The target was a bacterial methylated-DNA--protein-cysteine methyltransferase.

Target sequence: MQYTSYYHSPIGELFLAAQEDHLTGAWFEGQKYFAHNLSEKTEEKEIPLFKDVKKWLSIYFSGKEPDFTIPLLLTGSDFQKKVWKILCSIPYGQTMTYGEIAKQVAAQKGIPHMSAQAVGNAVGHNKISIFVPCHRVVGVKGNLTGYAGGIDKKIKLLTLEHINMDSFFIP

Starting binder sequence: MSEKLRKLDVELFDAAEAASATGSKEAIKKFEEVFEKLKKEAEKYSDDPRVREFYEDLKRMYEELMAELRQ

A model of the two together, with the target as the first chain:
Amino acid sequence: MQYTSYYHSPIGELFLAAQEDHLTGAWFEGQKYFAHNLSEKTEEKEIPLFKDVKKWLSIYFSGKEPDFTIPLLLTGSDFQKKVWKILCSIPYGQTMTYGEIAKQVAAQKGIPHMSAQAVGNAVGHNKISIFVPCHRVVGVKGNLTGYAGGIDKKIKLLTLEHINMDSFFIP
Amino acid sequence: MSEKLRKLDVELFDAAEAASATGSKEAIKKFEEVFEKLKKEAEKYSDDPRVREFYEDLKRMYEELMAELRQ
């Protein structure tokens, strides 16, 4: 059984999904791959987890880093989970390149090289927006590249995190 | 999205990792086989724009990685 709810953010509606008291999905309305991992058996219900999630989001959208964590359940391939766990290590207000992520995956596996294109696809298939911070992933030389929720939302999230946007560009 | 497409998505990413990590003929063959299964399954839903977008992104990843592997 999966539970769902909605959060109205200043930059758009977020659809939330949870299973086993862990957040399994957060998608901006109109986002790529919207809710594609959602099962047929869902119920809209304000479970205790969603109260914590909404408190977390209210703090985040106030321009502050929340000081508590939300339990996440990552669903996907072993490779995707490795990439998403690396995303979770990117500090608030900082960015990482696709190449840097690929280097970390390669190092963890003890291999000389991991495809940046495969990493980029895994980043774009992120199911838990904001909490798995794919918006913090950028290209080389400040290339914003893209975002599943649209590059305008990526800019808004990075700006909210107090990142100096002068060194970034829209491709 | 169908359960079979979701399973093939997972299988494709794991096959992509194995092909990228090893470059072995066996891993590359497996990656090709999984992509062909996904392509055929996605074709069953060609009138669904969400499936088309999903497939085109995975096709792009496949083509880019295969180009790297040929080097």
């Amino acid at each position: 059984m999966q539970y769902t709810s909605y959060y109205h953010s200043p930059i758009g509606e977020l659809f939330l999904a949870a299973q086993e008291d862990h957040l399994t999905g957060a998608w901006f309305e109109g986002q790529k791959y919207f809710a594609h991992n959602l099962s047929e058996k869902t119920e809209e219900k304000e479970i205790p987890l969603f109260k914590d999630v909404k408190k977390w989001l209210s703090i985040y959208f106030s321009g502050k880093e929340p000081d508590f964590t939300i339990p996440l359940l990552l669903t996907g391939s072993d490779f995707q989970k490795k990439v998403w766990k690396i995303l979770c290590s990117i500090p608030y207000g900082q960015t990482m390149t696709y190449g840097e992520i690929a280097k970390q995956v390669a190092a963890q596996k003890g291999i000389p090289h991991m495809s940046a294109q495969a990493v980029g696809n895994a980043v774009g298939h992120n199911k838990i927006s904001i909490f798995v911070p794919c918006h913090r992933v950028v290209g080389v030389k400040g290339n914003l590249t893209g975002y599943a929720g649209g590059i305008d939302k990526k800019i808004k999230l990075l700006t909210l995190e107090h990142i100096n946007m002068d060194s970034f560009f829209i491709p | 999205m169908s359960e079979k497409l979701r399973k093939l998505d997972v299988e494709l990413f794991d096959a992509a990792e194995a092909a990228s990590a090893t470059g072995s003929k066996e891993a590359i063959k497996k990656f090709e086989e999984v992509f062909e299964k996904l392509k055929k399954e996605a074709e069953k839903y060609s009138d669904d724009p969400r499936v088309r977008e999903f497939y085109e992104d995975l096709k792009r990843m496949y083509e880019e990685l295969m180009a790297e592997l040929r080097q």

All structures and binding outcomes described here were computational predictions, and none was measured.

The first trial introduced p.Glu64Ser and p.Glu68Lys into helix 3 of the binder, and the variant ranked lower than the starting design. Glu64 had rested against target Gln117, and Glu68 had hydrogen bonded to target Ser115. Shortening one side chain and reversing the other's charge may have disturbed both contacts, but the variant could not be placed reliably on the target.

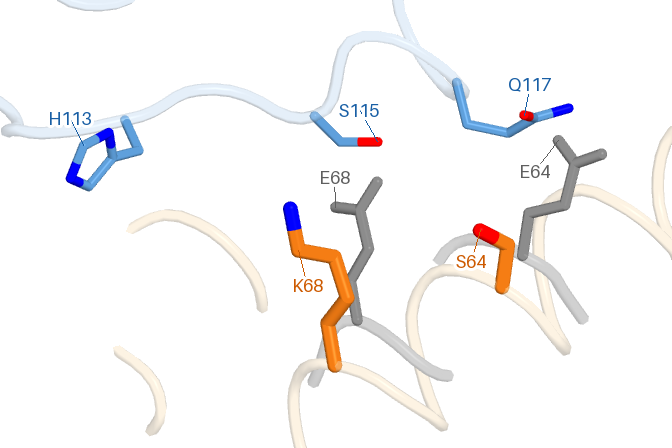
Binder mutations p.Glu64Ser and p.Glu68Lys near target Ser115 and Gln117, with old side chains in gray, new ones in orange and target residues in blue. Each close-up shows one of several predicted models, with close polar atoms joined by dashes; the description keeps to bonds found in a majority of the models.

Trial 2 paired p.Asp9Asn with p.Arg50Trp and gave a predicted loss. Binder Asp9 had only grazed target His36 and Gln80, whereas Arg50 had hydrogen bonded to the backbone of target Phe34. A rigid indole might not reproduce that bond, although no dependable model of the complex emerged.

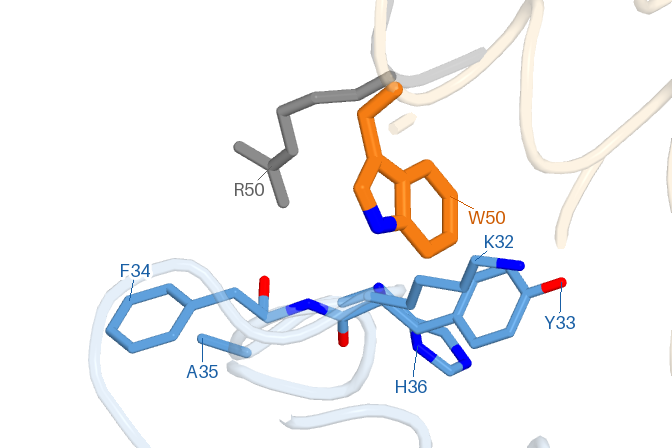
Binder p.Arg50Trp, overlaid on the earlier design's pose, beside target Tyr33, Phe34 and His36.

With p.Phe13Trp and p.Glu64Ile, trial 3 ranked lower. Phe13, on binder helix 1, had nestled among target Phe79, Gln80, Asn121, Ala122 and His125. Tryptophan may have been too bulky there, but the variant's placement was uncertain, and the isoleucine introduced near target Gln117 could also have contributed.

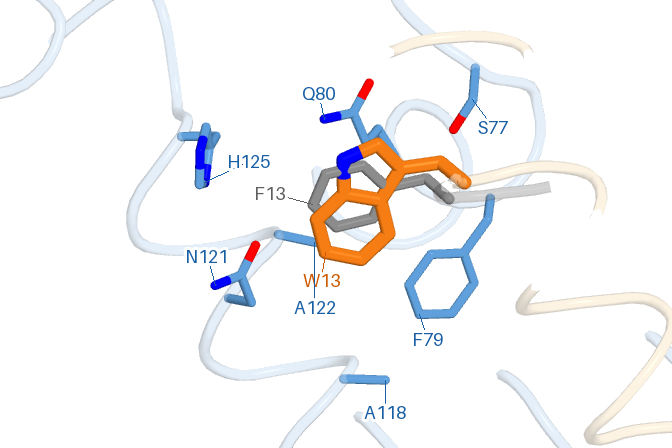
Binder p.Phe13Trp among target Phe79, Gln80, Asn121 and His125.

Trial 4 combined p.Asp9Leu and p.Leu58Val, for a predicted loss. Both original binder residues had been peripheral, with Leu58 just brushing target Asn121 and His125. No reliable binding arrangement was found, and such faint contacts did not explain why.

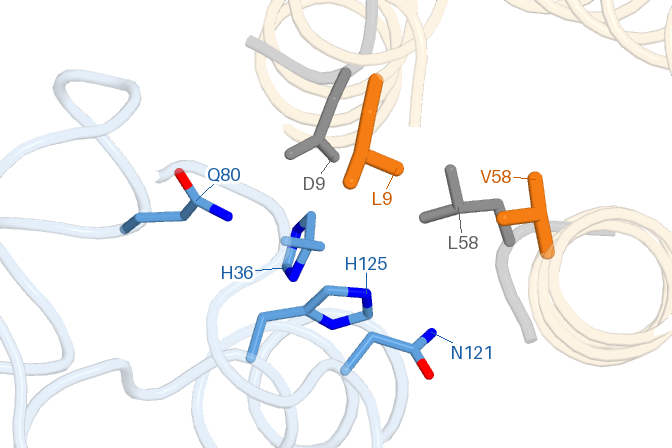
Binder p.Asp9Leu and p.Leu58Val with target His36, Gln80, Asn121 and His125.

The mutations p.Arg6Lys and p.Phe13Tyr left trial 5 ranking lower. Binder Arg6 had scarcely reached target His36 and Asn37, and lysine preserved its charge. Adding a hydroxyl to the closely surrounded ring of binder Phe13 seemed the likelier cause, though there was no trustworthy complex to inspect.

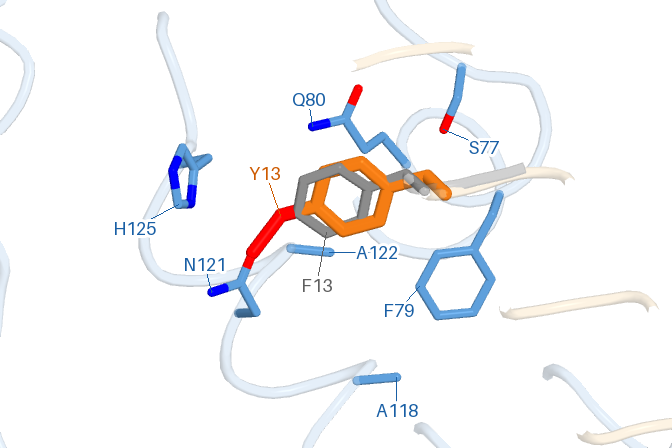
Binder p.Phe13Tyr beside target Phe79, Gln80, Asn121 and His125.

In trial 6, p.Asp9His and p.Asp57Asn produced a predicted loss. Binder Asp57 had formed a salt bridge with target Lys32 and a hydrogen bond with target Tyr33. Neutral asparagine could not form a salt bridge, but with the variant's position unresolved, either mutation might have been responsible. The starting design remained the current lead.

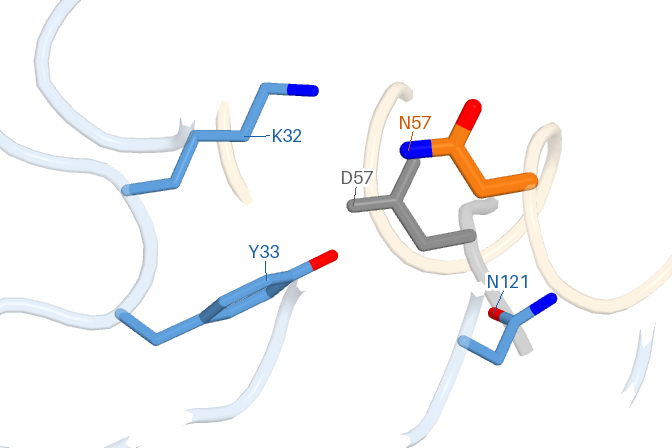
Binder p.Asp57Asn near target Lys32, Tyr33 and Asn121.

Trial 7 made p.Arg6Leu and p.Asp9Glu in helix 1 and ranked higher. Where arginine had made only glancing contact, binder Leu6 packed against target loop residues His36 and Asn37. Binder Glu9 stayed at the fringe of target His36 and Gln80, and now His125 too. A compact nonpolar side chain plausibly fitted the loop better, although its effect was not isolated. Both mutations were carried forward.

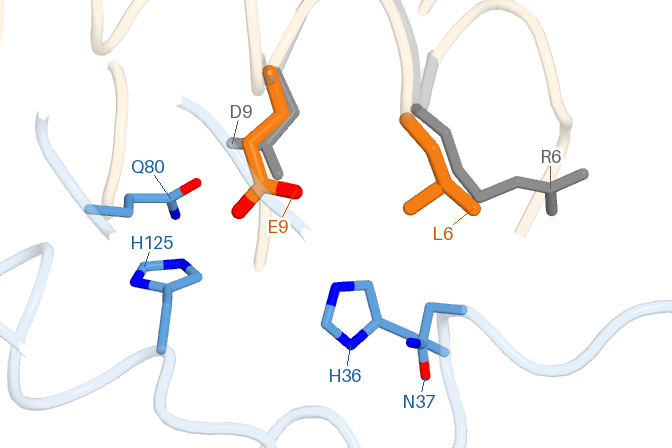
Binder p.Arg6Leu and p.Asp9Glu with target His36, Asn37, Gln80 and His125.

Trial 8 added p.Val10Asn and p.Glu64Gly, yielding a large predicted gain. Binder Asn10 kept valine's packing against target Gly76 and Ser77 and added a hydrogen bond to the Ser77 backbone, a natural use of an amide beside a loop. Binder Gly64 hydrogen bonded to target Gln117 through its backbone, replacing the glutamate's bond and packing.

Elsewhere, binder Phe54 shifted from target Tyr33 to His36, and binder Leu65 gained contact with target Ala118. Binder Ser20 lost its bond to the target Ser115 backbone, and binder Asp57 its salt bridge to target Lys32. The gain may therefore have reflected a broader resettling of the helices. This variant became the current lead.

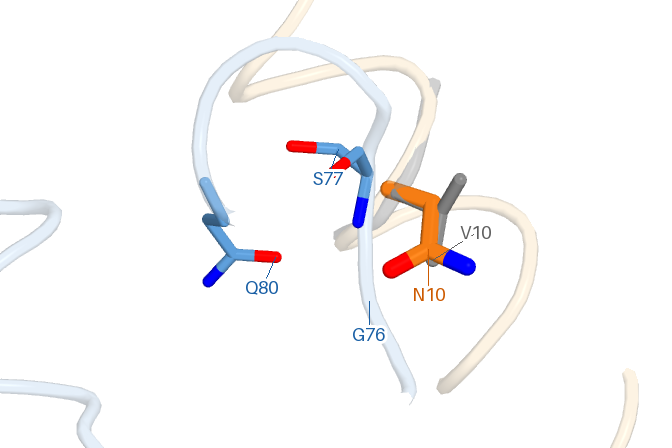
Binder p.Val10Asn beside target Gly76, Ser77 and Gln80.

Carrying p.Asn10His and p.Asp14His, trial 9 ranked far lower than the current lead. Binder Asn10 had bonded to the target Ser77 backbone. Binder Asp14, despite the nearby negative charge of target Asp78, had bonded to target Ser77 and the backbones of Asp78 and Phe79. Two bulkier rings probably disrupted this network, though the variant could not be confidently positioned.

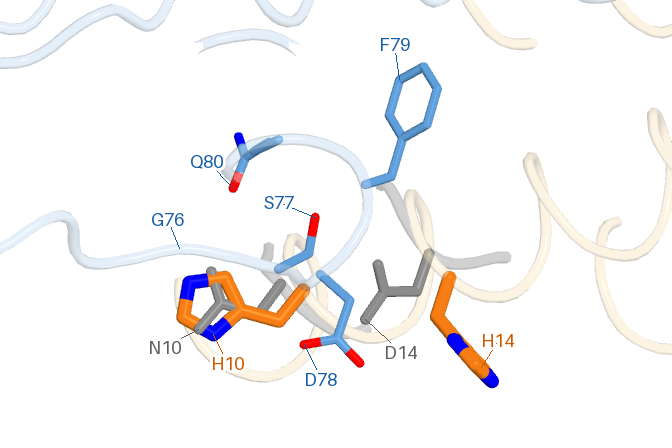
Binder p.Asn10His and p.Asp14His along target Gly76, Ser77, Asp78 and Phe79.

Trial 10 tested p.Ser20Ile with p.Leu65His, and the predicted loss was large. Binder Ile20, like the serine, hardly met the target. Binder His65 still packed against target Gln117 and Ala118 and added a hydrogen bond to Asn121, but binder Glu68 lost its bond to target Ser115. The new bond perhaps failed to repay that loss and the cost of partly burying a polar ring.

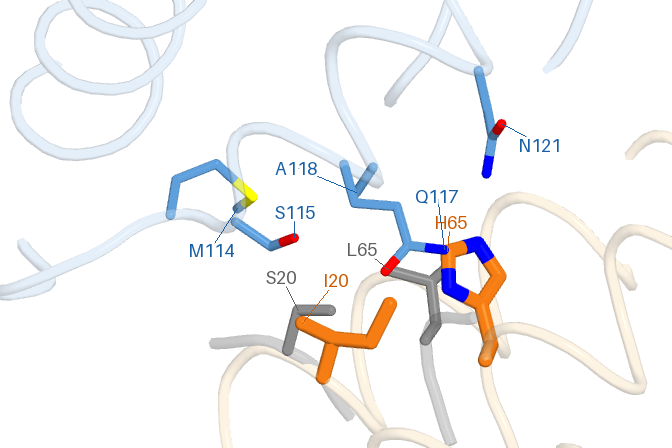
Binder p.Ser20Ile and p.Leu65His with target Ser115, Gln117, Ala118 and Asn121.

In trial 11, p.Asn10Thr and p.Glu17Gln ranked far lower. Binder Glu17 had lain against target Phe79 and formed salt bridges with target Lys82 and Lys109, which neutral glutamine could not retain. Threonine might also have missed the backbone bond made by binder Asn10. Both explanations remained tentative, since the modelled complex was unreliable.

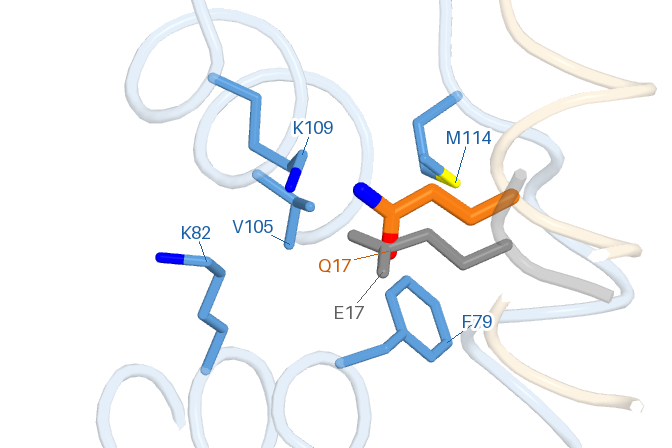
Binder p.Glu17Gln near target Phe79, Lys82 and Lys109.

Trial 12 introduced p.Asp57Leu and p.Arg60Asp, and the ranking was essentially unchanged. Binder Leu57 kept the packing against target Tyr33 but gave up aspartate's hydrogen bonds to target Tyr33 and His125. Binder Asp60 made no stable contact, but the arginine's positive charge was gone from beside target Lys32. Lost bonds and relieved repulsion may have cancelled. Neither mutation was kept.

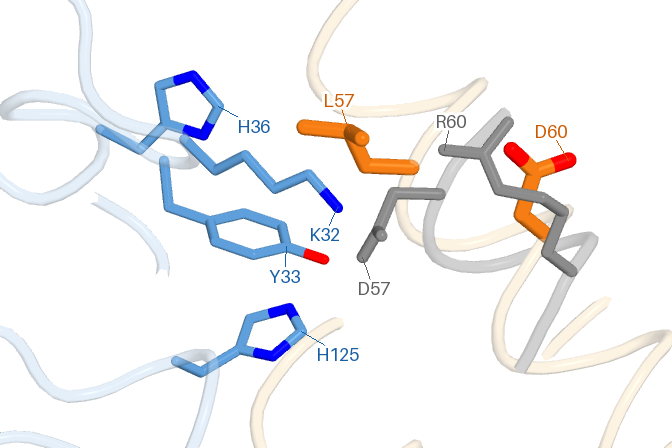
Binder p.Asp57Leu and p.Arg60Asp with target Lys32, Tyr33 and His125.

The pair p.Phe13Leu and p.Leu65Ile brought a large predicted loss in trial 13. Binder Phe13 had reached from target Gln80 to Asn121, Ala122 and His125, whereas leucine touched only Ser77, Phe79 and Gln80. Binder Ile65 traded target Gln117 for Ser115, and binder Phe54 left target His36. Gains elsewhere, including binder Ala21 against target Ile111, did not compensate, suggesting that the aromatic ring's reach mattered.

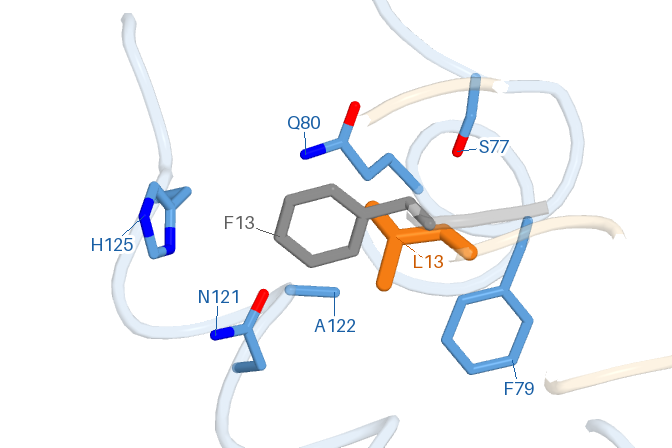
Binder p.Phe13Leu among target Ser77, Phe79, Gln80, Asn121 and His125.

Trial 14, with p.Glu9Asp and p.Asn10Phe, ranked far lower. In the current lead, binder Glu9 hydrogen bonded to target His36, and the shorter aspartate did not. Binder Phe10 still covered target Gly76 and Ser77, but its ring could not bond to the backbone. Binder Leu65 also lost target Ala118. Although some earlier contacts returned, the missing helix 1 hydrogen bonds offered a plausible explanation.

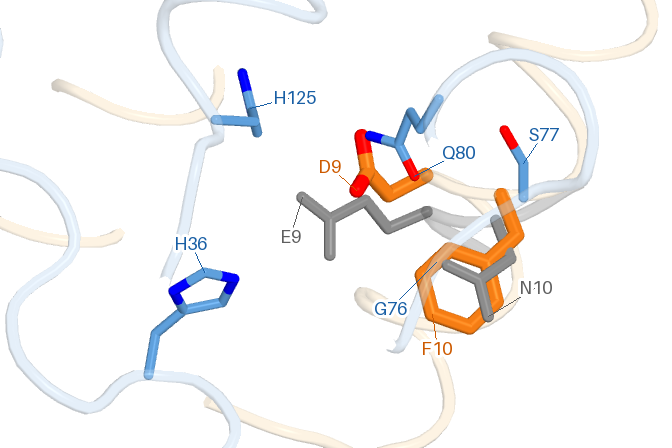
Binder p.Glu9Asp and p.Asn10Phe near target His36, Gly76 and Ser77.

Trial 15 combined p.Phe13Tyr with p.Phe54Asn and gave a large predicted loss. Binder Tyr13 added hydrogen bonds to target Asn121 and His125, while binder Asn54 left target His36 to pack against Tyr33 and bond to His125. However, binder Leu6, Leu65 and Glu68 lost their respective contacts with target Asn37, Ala118 and Ser115. Satisfying the new polar groups may have compromised the fit elsewhere.

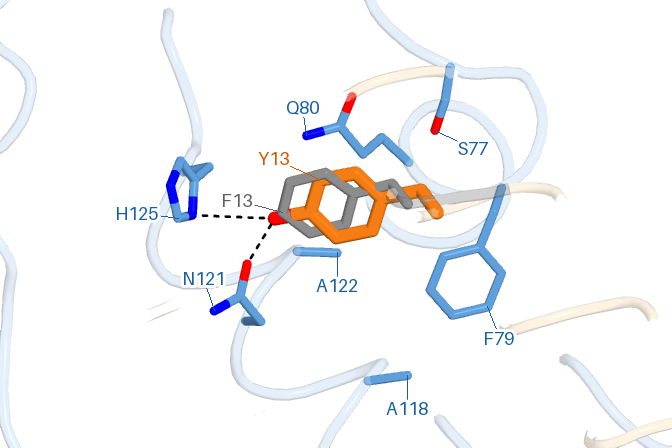
Binder p.Phe13Tyr with target Phe79, Gln80, Asn121, Ala122 and His125.

After p.Glu17Asp and p.Leu65Met, the variant in trial 16 ranked far lower. Binder Asp17 kept the salt bridge to target Lys109 but not the one to Lys82, suggesting that length mattered as well as charge. Binder Met65, like isoleucine before it, exchanged target Gln117 for Ser115 and could have shared responsibility.

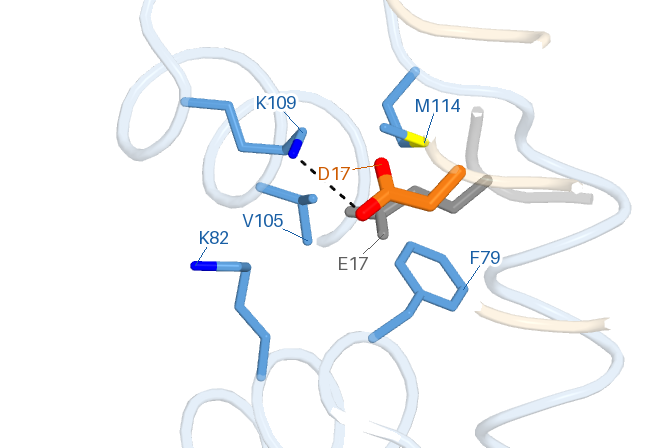
Binder p.Glu17Asp beside target Phe79, Lys82 and Lys109.

Trial 17 made p.Phe54Leu and p.Tyr62Phe in helix 3, for a predicted gain. Binder Leu54 packed against target Tyr33 rather than His36. Binder Glu53 gained a hydrogen bond to the target Tyr33 backbone, and binder Asp57 recovered its salt bridge with target Lys32. A smaller, still nonpolar residue may have let the helix settle against this loop. Neither side chain at binder position 62 made a lasting target contact, so the contacts could not explain any contribution from it. Both mutations were kept.

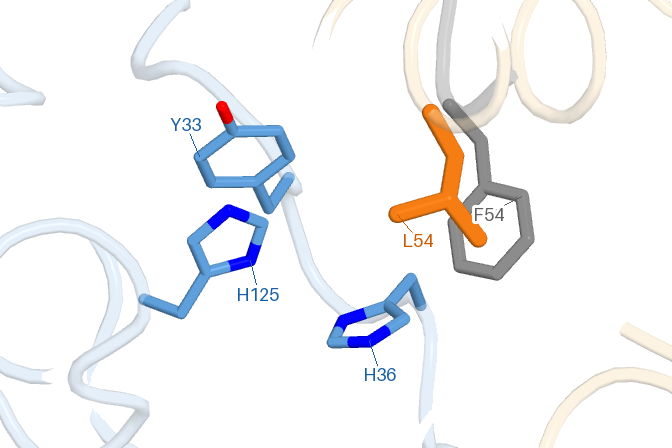
Binder p.Phe54Leu near target Tyr33, His36 and His125.

That variant was the best overall. It carried p.Arg6Leu, p.Asp9Glu, p.Val10Asn, p.Phe54Leu, p.Tyr62Phe and p.Glu64Gly, ranked far higher than the starting design, and had a confidently predicted interface.

Final binder sequence: MSEKLLKLENELFDAAEAASATGSKEAIKKFEEVFEKLKKEAEKYSDDPRVRELYEDLKRMFEGLMAELRQ

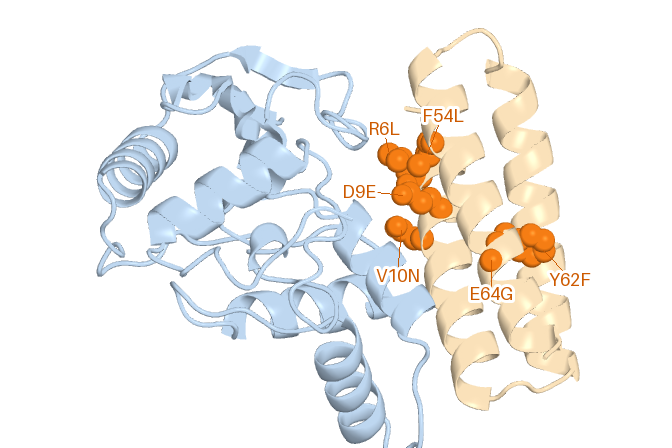
The whole final complex, with the target in pale blue, the binder in pale orange and side chains that differ from the start as orange spheres.

Because mutations always came in pairs, the preferences at single positions remained inferences. On binder helix 1, the predictions favored a nonpolar leucine at 6 against target His36 and Asn37, and a glutamate at 9 long enough to bond to His36. They favored small hydrogen bonding side chains, binder Asn10 and Asp14, along the target backbone from Ser77 to Phe79. Phenylalanine at 13 spanned target Gln80, Asn121 and His125, while glutamate at 17 had the charge and length to engage both target Lys82 and Lys109.

On binder helix 3, the favored combination placed leucine at 54 against target Tyr33, glycine at 64 beside target Gln117, leucine at 65 against target Gln117 and Ala118, and glutamate at 68 bonding to target Ser115. The salt bridge from binder Asp57 to target Lys32 appeared dispensable, since it vanished during a large predicted gain and returned in several large losses.

The changes to avoid, as far as the predictions showed, were a larger, more polar or nonaromatic side chain at binder position 13, a shorter or neutral one at 17, rings at 10 or 14, and replacements for Leu65. Extra hydrogen bonds to target Asn121 or His125 did not rescue variants that lost contacts elsewhere. The predictions favored a binder that bonded to the target's backbone while keeping its nonpolar side chains closely fitted.